# Binding a barstar family protein from Deinococcus: a nanobody's interface, residue by residue

Picture a phenylalanine on the outside of a helix, with acids on either side of it. A greasy ring in charged company is an unusual thing to ask a binder to cover, and it is the landmark of this site. The target is a barstar family protein from Deinococcus, and the binder is a nanobody, numbered here straight along its chain.

Target sequence: MRLDDLVTFTDTPDLMDRPDRVVVTIPKQVTTLAELYDFYGEVLGRERYFGRNSAAFVDCLTNPERHATSWQEIVVWHPSLPHMGKRAVRRYFGDLLFALRRVHEIRGRSPSFPLRIRVVFRAGTRQQLVRWSQSELRWLGIDH

Starting nanobody: EVQLVESGGGLVQAGGSLRLSCVASGITSRSRQLAWYRQPPGNERDWVATILGSKKLYADSVKGRFTVSRDNAKNTLYLQMNSLEPEDTATYYCWDAIFEIWGQGTLVTVSS

Predicted structure:
Amino acid sequence: MRLDDLVTFTDTPDLMDRPDRVVVTIPKQVTTLAELYDFYGEVLGRERYFGRNSAAFVDCLTNPERHATSWQEIVVWHPSLPHMGKRAVRRYFGDLLFALRRVHEIRGRSPSFPLRIRVVFRAGTRQQLVRWSQSELRWLGIDH
Amino acid sequence: EVQLVESGGGLVQAGGSLRLSCVASGITSRSRQLAWYRQPPGNERDWVATILGSKKLYADSVKGRFTVSRDNAKNTLYLQMNSLEPEDTATYYCWDAIFEIWGQGTLVTVSS
């Protein structure tokens, strides 16, 4: 499993809206994990129940019965790293990799998994994310 | 060809209210995600609020006081600011999160 199979790093993301596709941009000035998770809760249609914590985030991404949305594809765009500090960014990226690896495994066994979640970062963020997340990448068996 | 134009800034007394407007034209009039930012004097630009379709997200510092809304017929994004404090003094910017386009800003000054 390669990092680039789970997350896209590019300076030219496809941000075009389509009837079955929504793009969500994460502002760099988000200062807490809770604020960041609010963006995911809103786009996944879980505004009423969505906890603002890592466990709720991972559960929401990996459990299709928790998806209360009509979209077939969600694109989460990070034009830069959120300004939350290293520890919070590392926790976010680790939780994200864990969840996306799990989603990838589920889709491999069930191609009809209804929602495609595409997480995209600006290309220049790759090196820093990898440097900060070495232990998570190793523990998850993600090549980079 | 693509413009975001803010208006409605001015001087207001602490505890007061003010409504900002941002008129979107061209490709930004169809964007699903627009946002308000603010830049306090001598400081960096801070995220305030985002509208994503009908969904509304707020920085924790403004929750309960500020409301973002959108009138698609007028291609206008609004920021209703209530219970204003001197710390809310800033230049407020409209931002298209998808195309990364900024408006020119409107100054809000909150006096005690």
């Amino acid at each position: 499993m390669r990092l680039d199979d789970l997350v896209t790093f590019t300076d030219t993301p496809d941000l075009m809206d389509r009837p079955d596709r929504v793009v969500v941009t994460i502002p760099k000035q988000v200062t807490t994990l809770a604020e960041l998770y609010d963006f995911y809760g809103e786009v996944l249609g879980r505004e009423r129940y969505f906890g603002r914590n890592s466990a709720a985030f991972v559960d929401c991404l990996t459990n299709p019965e928790r998806h209360a949305t009509s979209w077939q594809e969600i694109v989460v765009w990070h034009p830069s790293l959120p300004h939350m500090g290293k520890r919070a960014v590392r926790r976010y990226f680790g939780d994200l990799l864990f969840a996306l690896r799990r989603v990838h495994e589920i889709r491999g066994r069930s191609p009809s998994f209804p929602l495609r979640i595409r997480v995209v970062f600006r290309a220049g963020t790759r090196q820093q994310l990898v440097r900060w997340s070495q232990s998570e990448l190793r523990w998850l068996g993600i090549d980079h | 060809e693509v413009q975001l134009v803010e208006s409605g800034g001015g001087l207001v007394q602490a505890g007061g209210s003010l409504r900002l407007s941002c008129v979107a034209s061209g490709i930004t009039s169809r964007s699903r995600q627009l946002a308000w930012y603010r830049q306090p004097p001598g400081n960096e630009r801070d995220w305030v609020a985002t509208i994503l379709g009908s969904k509304k997200l707020y920085a924790d510092s403004v929750k309960g006081r500020f409301t973002v809304s959108r009138d698609n017929a007028k291609n206008t994004l609004y920021l209703q600011m209530n219970s204003l404090e001197p710390e809310d003094t800033a230049t407020y910017y409209c931002w298209d999160a998808i195309f990364e386009i900024w408006g020119q800003g409107t100054l809000v000054t909150v006096s005690s």

The ring is the target's F39, and E35, D38 and E42 are its acidic neighbours. Beside this helix runs a strand, V22 to T25, and beyond it lies a loop containing L15, M16 and D17. In the starting model, the binder's W47, T50 and L57 cover F39, Q33 and W95 meet T25, and I98 reaches L15. The binder's D60 and K63 form salt bridges with the target's R52 and D38.

One caution: the structures are models, and each verdict on binding rests on a score predicted for the interface, not on a measurement.

## S31N with I98M

Our first mutant carries S31N in CDR1 and I98M in CDR3. Together they appear to improve binding to the target, by prediction. S31 has no steady partner, whereas N31 lies against the target's D17. At 98, the contact moves from L15 to M16. A polar amide plausibly suits an acid better than a short hydroxyl does, but the pair is tested together, so neither substitution earns the credit alone. Both stay in the template.

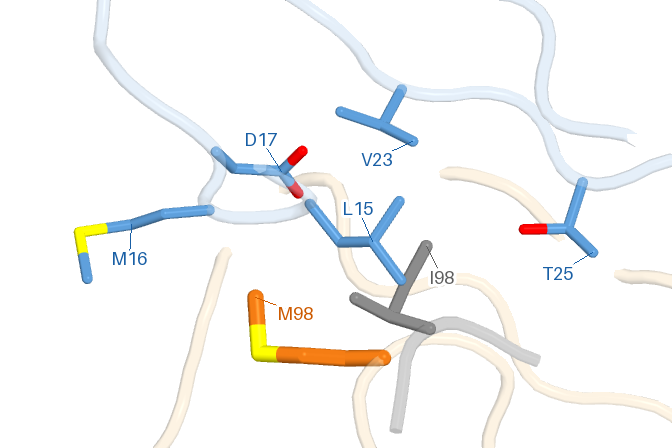
I98M in close-up, old side chain gray and new one orange, with the target's L15, M16, D17, V23 and T25 in blue. Here and below, any dashes link polar atoms that lie close in one sampled model; the text goes by what most predictions agree on, which may be fewer bonds.

## S54D with L57I

Next come two CDR2 substitutions, S54D and L57I. Assuming the binder acquires both, the complex with the target is predicted to be far more stable. Yet the contacts hardly move. I57 covers D38, F39 and E42 just as L57 does, and position 54 has no steady partner before or after. The binder's E100 gives up its salt bridge with R122 and rests on L15 instead. An added negative charge may act at a distance, but the contacts do not explain the gain. Both substitutions join the template.

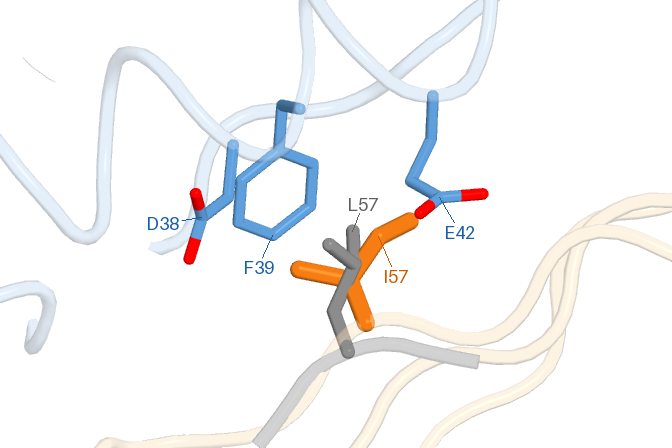
L57I in close-up, with the target's D38, F39 and E42.

## T50N

Now a single substitution in CDR2, T50N. Mutant versus template, predicted binding: a large advantage to the template. Both T50 and N50 touch F39, so the contact list does not tell us why. Asparagine is larger and more polar than threonine, which may suit a place beside an aromatic ring poorly. The template keeps T50.

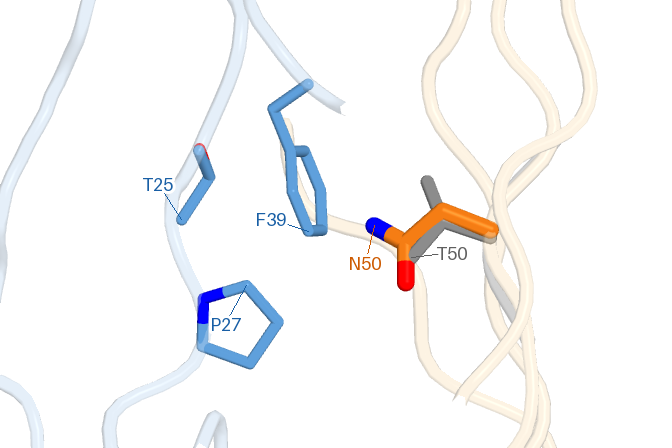
T50N in close-up, with the target's T25, P27 and F39.

## R32N with M98H

This mutant pairs R32N in CDR1 with M98H in CDR3. The pair appears to impair binding to the target badly, again by prediction. What makes it interesting is that H98 looks busy: its side chain hydrogen-bonds to T25 and to the backbone of V23, and its own backbone bonds to W77. But the whole binder shifts. N32 keeps the backbone hydrogen bond to D17, while S29 and N31 lose their contacts with that acid and W47 leaves P27. Histidine's new polar bonds probably cost more than they return. The template is unchanged.

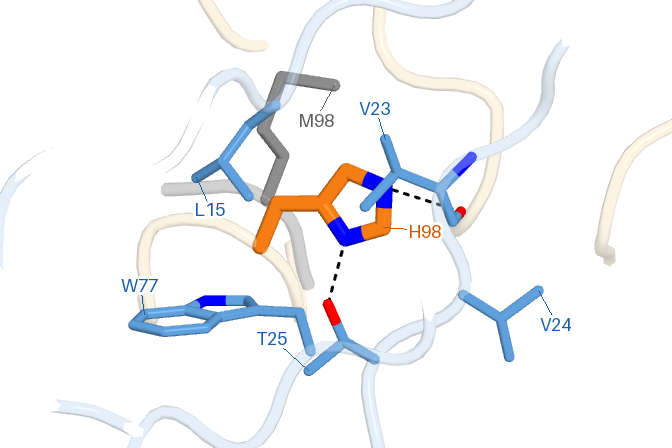
M98H in close-up, the old binder laid onto the new pose, with the target's L15, V23, V24, T25 and W77.

## W95L with M98Y

Two CDR3 substitutions here, W95L and M98Y. With both in place, the complex is predicted to be far less stable. In the template, W95 rests on T25 and M98 on M16 and D17. The mutant cannot be placed reliably, so its new contacts can't be read. Leucine gives up the broad aromatic surface of tryptophan, a plausible loss, though M98Y may be just as much to blame. Neither is kept.

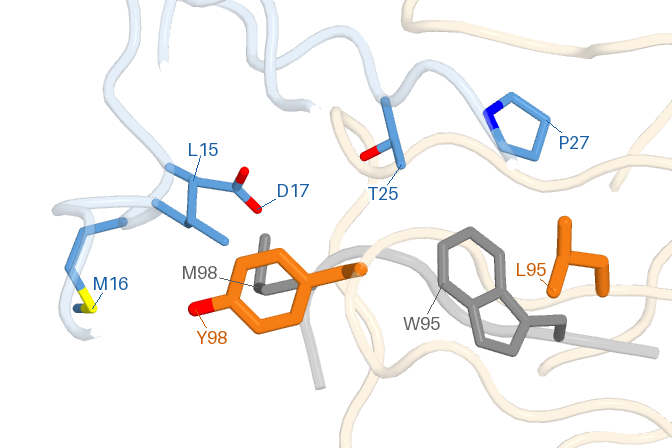
W95L and M98Y in close-up, with the target's L15, M16, D17, T25 and P27.

## I57L with M98I

This mutant puts the starting residues back at two positions, I57L and M98I, while N31 and D54 remain. Mutant versus template: the prediction gives a large advantage to the template. L57 now meets only E42, losing D38 and F39, and I98 merely grazes L15. The salt bridge from E100 to R122 returns, without rescuing the result. The lost cover over F39 is a likely factor, but the two changes are not separated. I57 and M98 stay.

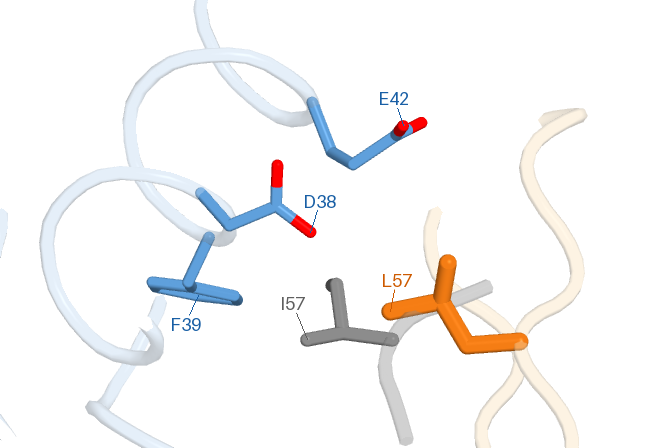
I57L in close-up, with the target's D38, F39 and E42.

## Q33K with E100Q

Q33K sits in CDR1 and E100Q in CDR3. Together they appear to impair binding strongly, according to the prediction. The template's Q33 uses its side chain to hydrogen-bond to the backbone of T25, and E100 rests on L15. No trustworthy placement emerges for the mutant. Both substitutions remove something, a neutral amide at 33 and a negative charge at 100, and either loss could matter. The template stands.

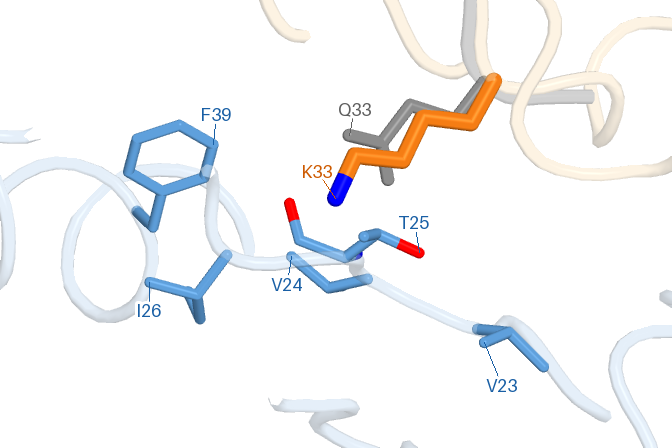
Q33K in close-up, the mutant laid onto the earlier design's pose, with the target's V23, V24, T25, I26 and F39.

## T50F with A97V

Here T50F in CDR2 meets A97V in CDR3. If the binder acquires them, we expect a far less stable complex. T50 touches F39, and A97 has only slight contact with L15 and T25. The model leaves the mutant's position uncertain. Both new side chains are larger, so crowding is a fair guess, though not one we can assign to either site. Neither goes forward.

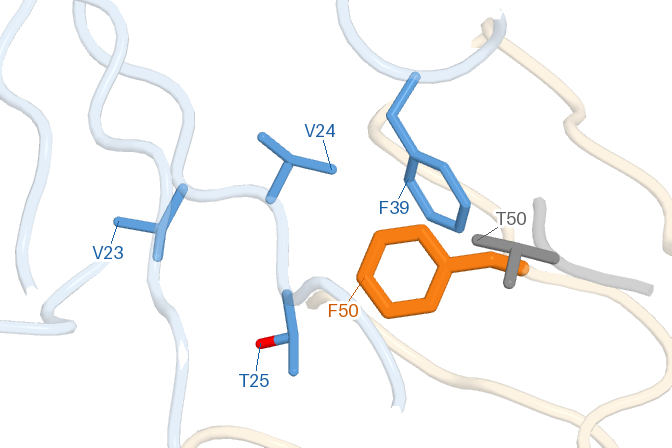
T50F in close-up, with the target's V23, V24, T25 and F39.

## N31Q

Back to CDR1 for a single substitution, N31Q. Mutant versus template, predicted binding: a clear advantage to the template, though not a huge one. N31 touches both D17 and W71; Q31 keeps W71 and loses D17. R32's backbone hydrogen bond to D17 goes too, as does E100's contact with L15. The amide is the same and only the length differs, so the extra length probably serves D17 less well. N31 stays.

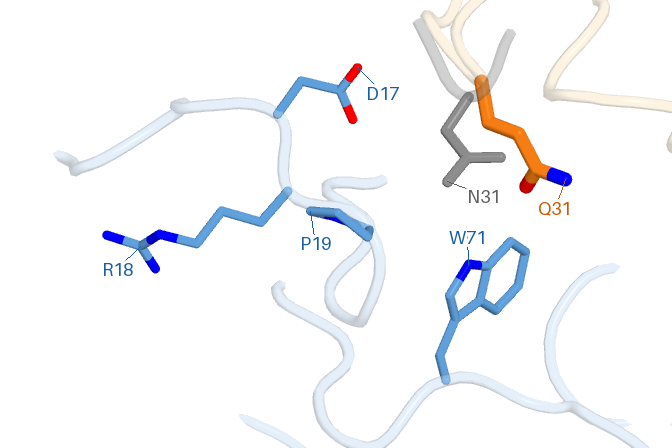
N31Q in close-up, with the target's D17, R18, P19 and W71.

## K55R with A97F

K55R in CDR2 now joins A97F in CDR3. This pair appears to impair binding severely, as predicted. K55 lies against the acid E42, and arginine would keep the positive charge. Still, the mutant has no dependable position on the target. A bulky phenylalanine in place of a tiny alanine may be the trouble, but K55R is not cleared by that. Both are dropped.

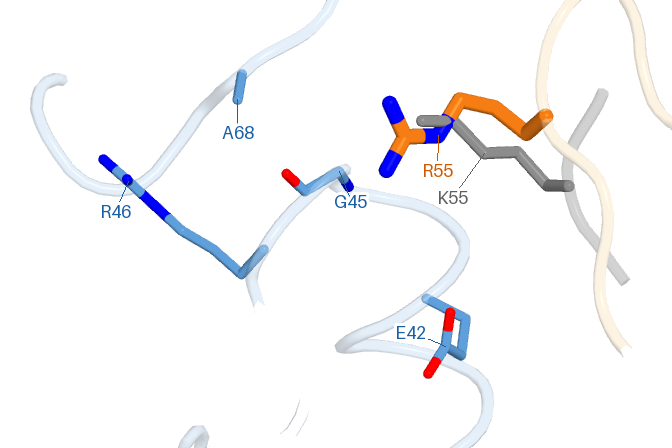
K55R in close-up, with the target's E42, G45, R46 and A68.

## I57F

One substitution in CDR2, I57F. With it, the complex is predicted to be far less stable. On paper the mutant looks richer: F57 still covers D38, F39 and E42, A97 gains T25, and E100 regains its salt bridge with R122. So the contacts alone do not account for the loss. Perhaps the bigger, flat ring fits less neatly than isoleucine. The template keeps I57.

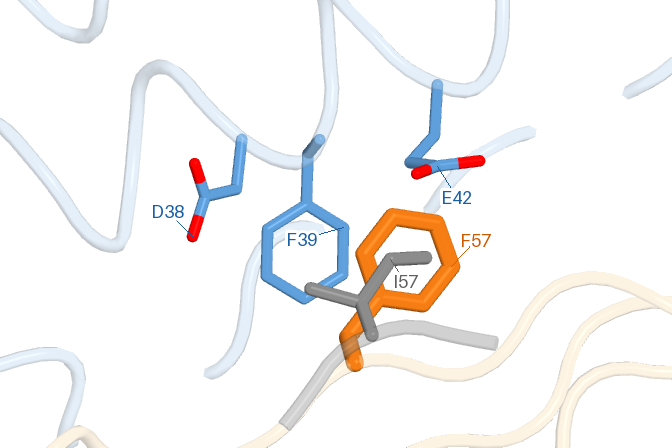
I57F in close-up, with the target's D38, F39 and E42.

## N31I with M98I

This mutant combines N31I in CDR1 with M98I in CDR3. Mutant versus template: a large predicted advantage to the template. No contacts can be trusted for the mutant. The template's N31 sits by D17 and W71, and isoleucine has no polar group to offer the acid, a reasonable suspicion that M98I keeps from being a conclusion. The template is unchanged.

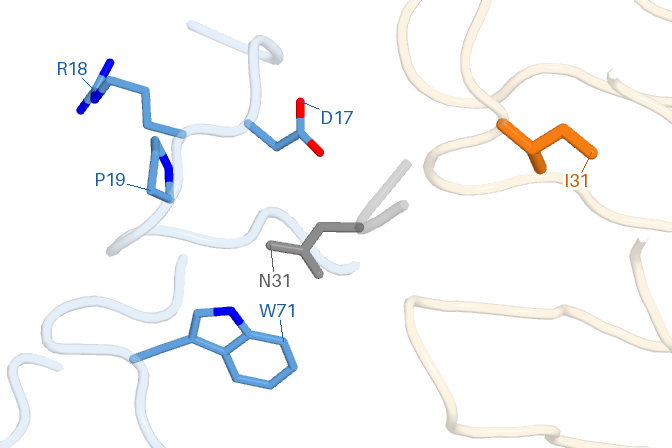
N31I in close-up, the mutant laid onto the earlier design's pose, with the target's D17, R18, P19 and W71.

## T50P with E100P

Two prolines now, T50P in CDR2 and E100P in CDR3. They appear to impair binding greatly, on the prediction. T50's contact is F39 and E100's is L15, and the model finds no firm position in which to compare the replacements. Proline stiffens a backbone, so either site may be disturbed. Neither is retained.

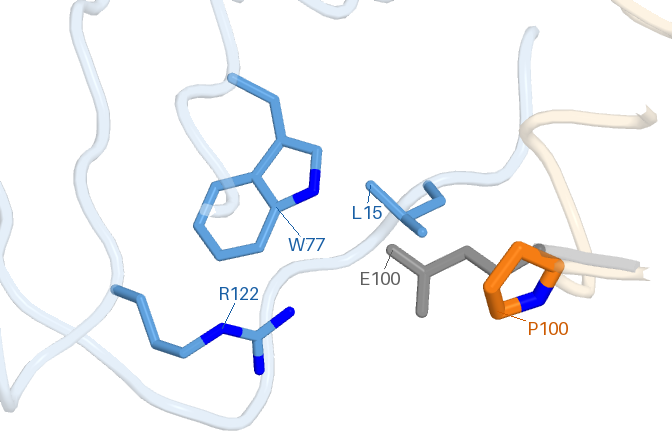
E100P in close-up, the mutant laid onto the earlier design's pose, with the target's L15, W77 and R122.

## L52M with M98W

L52M is in CDR2, M98W in CDR3. Assuming both, the expected complex is far less stable. L52 lies against V22 and V24, M98 against M16 and D17; where the mutant's side chains land is unclear. Tryptophan is much bulkier than methionine and may not fit, but L52M shares the suspicion. The template holds.

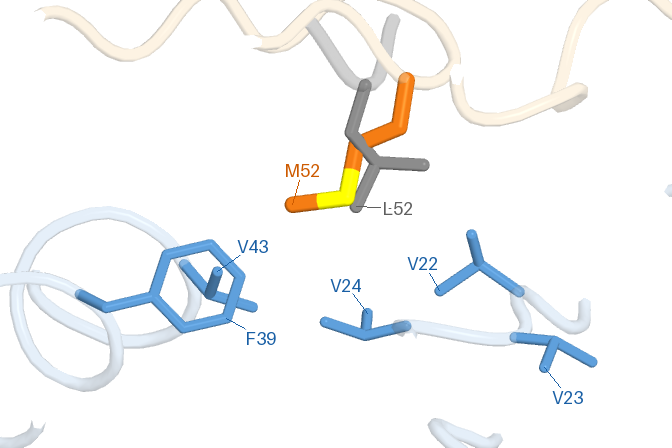
L52M in close-up, with the target's V22, V23, V24, F39 and V43.

## K55Y with I57V

Both substitutions are in CDR2: K55Y and I57V. Mutant versus template: a large advantage to the template, by prediction. Again the mutant's placement is too uncertain to read. Tyrosine drops the positive charge that K55 holds near E42, and valine is smaller than the isoleucine covering F39. Either could hurt. K55 and I57 remain.

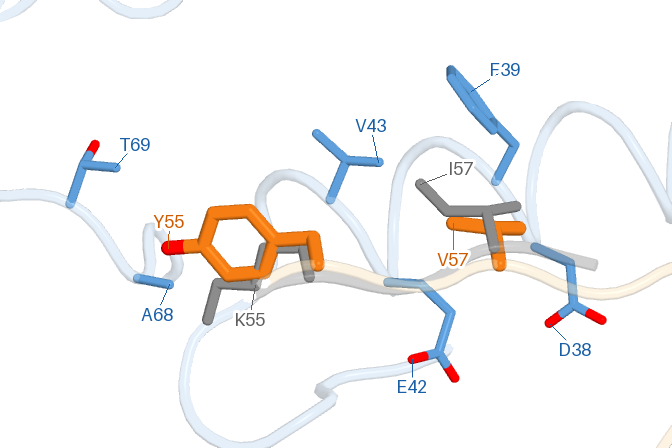
K55Y and I57V in close-up, with the target's D38, F39, E42, V43, A68 and T69.

## R32P

A lone proline in CDR1, R32P. It appears to impair binding drastically, in the model's estimate. R32's backbone hydrogen bond to D17 disappears, and P32 has no steady partner. The backbone of R30 picks up D17 instead, but N31 loses that acid, W47 loses P27 and M98 loses M16. A stiff proline probably disturbs the loop. R32 stays.

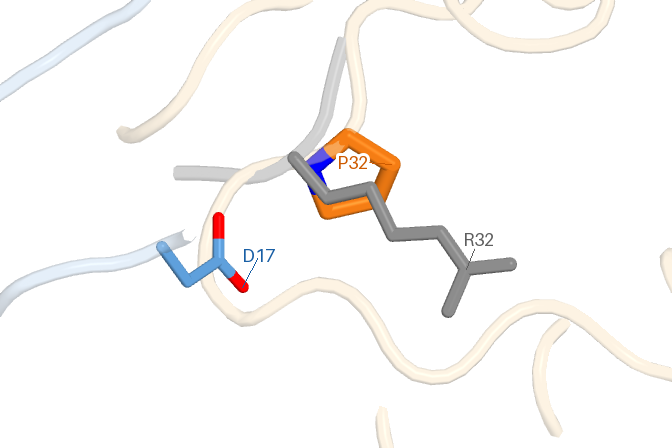
R32P in close-up, with the target's D17.

## L52I

Finally, L52I in CDR2. With this substitution, the complex is predicted to be more stable. The contacts would not have told us: I52 keeps V24 but loses V22, and M98 lets go of D17. Isoleucine is the same size as leucine but differently branched, and that shape may fit better beside V24. L52I enters the template.

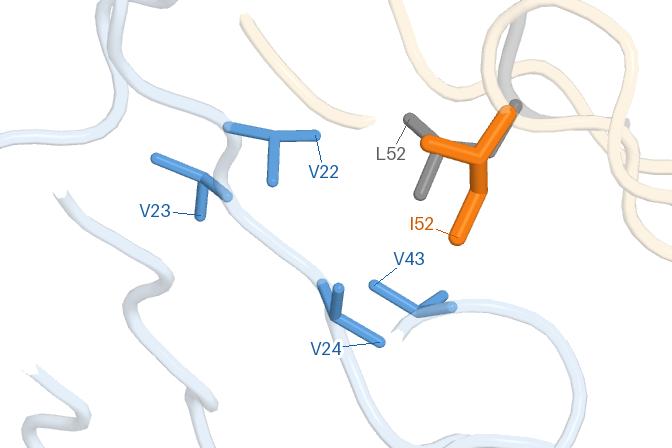
L52I in close-up, with the target's V22, V23, V24 and V43.

## The design we end with

That last mutant is the overall best, carrying S31N, L52I, S54D, L57I and I98M, and it is predicted to bind far better than the starting nanobody.

Final nanobody: EVQLVESGGGLVQAGGSLRLSCVASGITSRNRQLAWYRQPPGNERDWVATIIGDKKIYADSVKGRFTVSRDNAKNTLYLQMNSLEPEDTATYYCWDAMFEIWGQGTLVTVSS

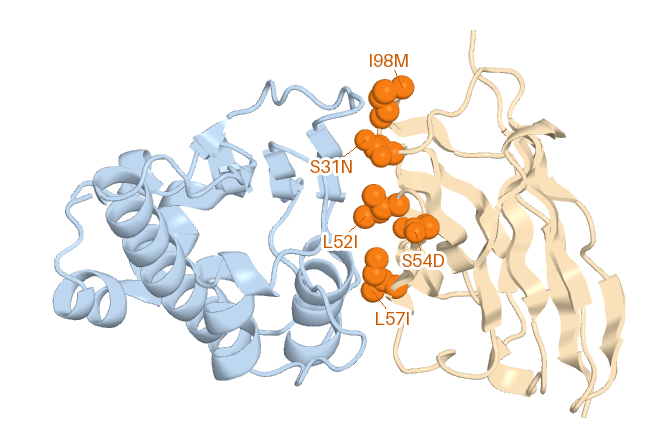
The whole final complex, target pale blue and binder pale orange, with the side chains that differ from the start as orange spheres.

## What this target wants from a binder

Start with F39 and its acids. The predictions favor isoleucine at 57; phenylalanine alone does far worse, while leucine and valine fail only in company. Threonine is favored at 50, where asparagine alone is costly and phenylalanine and proline fail in pairs. W47 covers F39 throughout the final model and is never varied. Around the ring, K63 pairs with D38, D60 pairs with R52, and K55 sits by E42; both replacements for K55 fail, but always beside a second change.

Along the strand, a compact, branched aliphatic at 52 is favored beside V24, with isoleucine ahead of leucine. Q33 and W95 both meet T25 and look worth keeping, though each is tested only in a pair.

At D17, the predictions favor a short amide at 31. In the final model N31 also hydrogen-bonds to W71 and to the backbone of R18. Keep proline out of 32, whose backbone bonds to D17. At 98, methionine outlasts histidine, tyrosine, isoleucine and tryptophan, every one of them tested with a partner.

Be wary of bulk at 97, with the same doubt about partners. And don't simply count contacts: the salt bridge from E100 to R122 comes back in two mutants that are predicted to be far worse, and the gain from L52I arrives with fewer contacts, not more.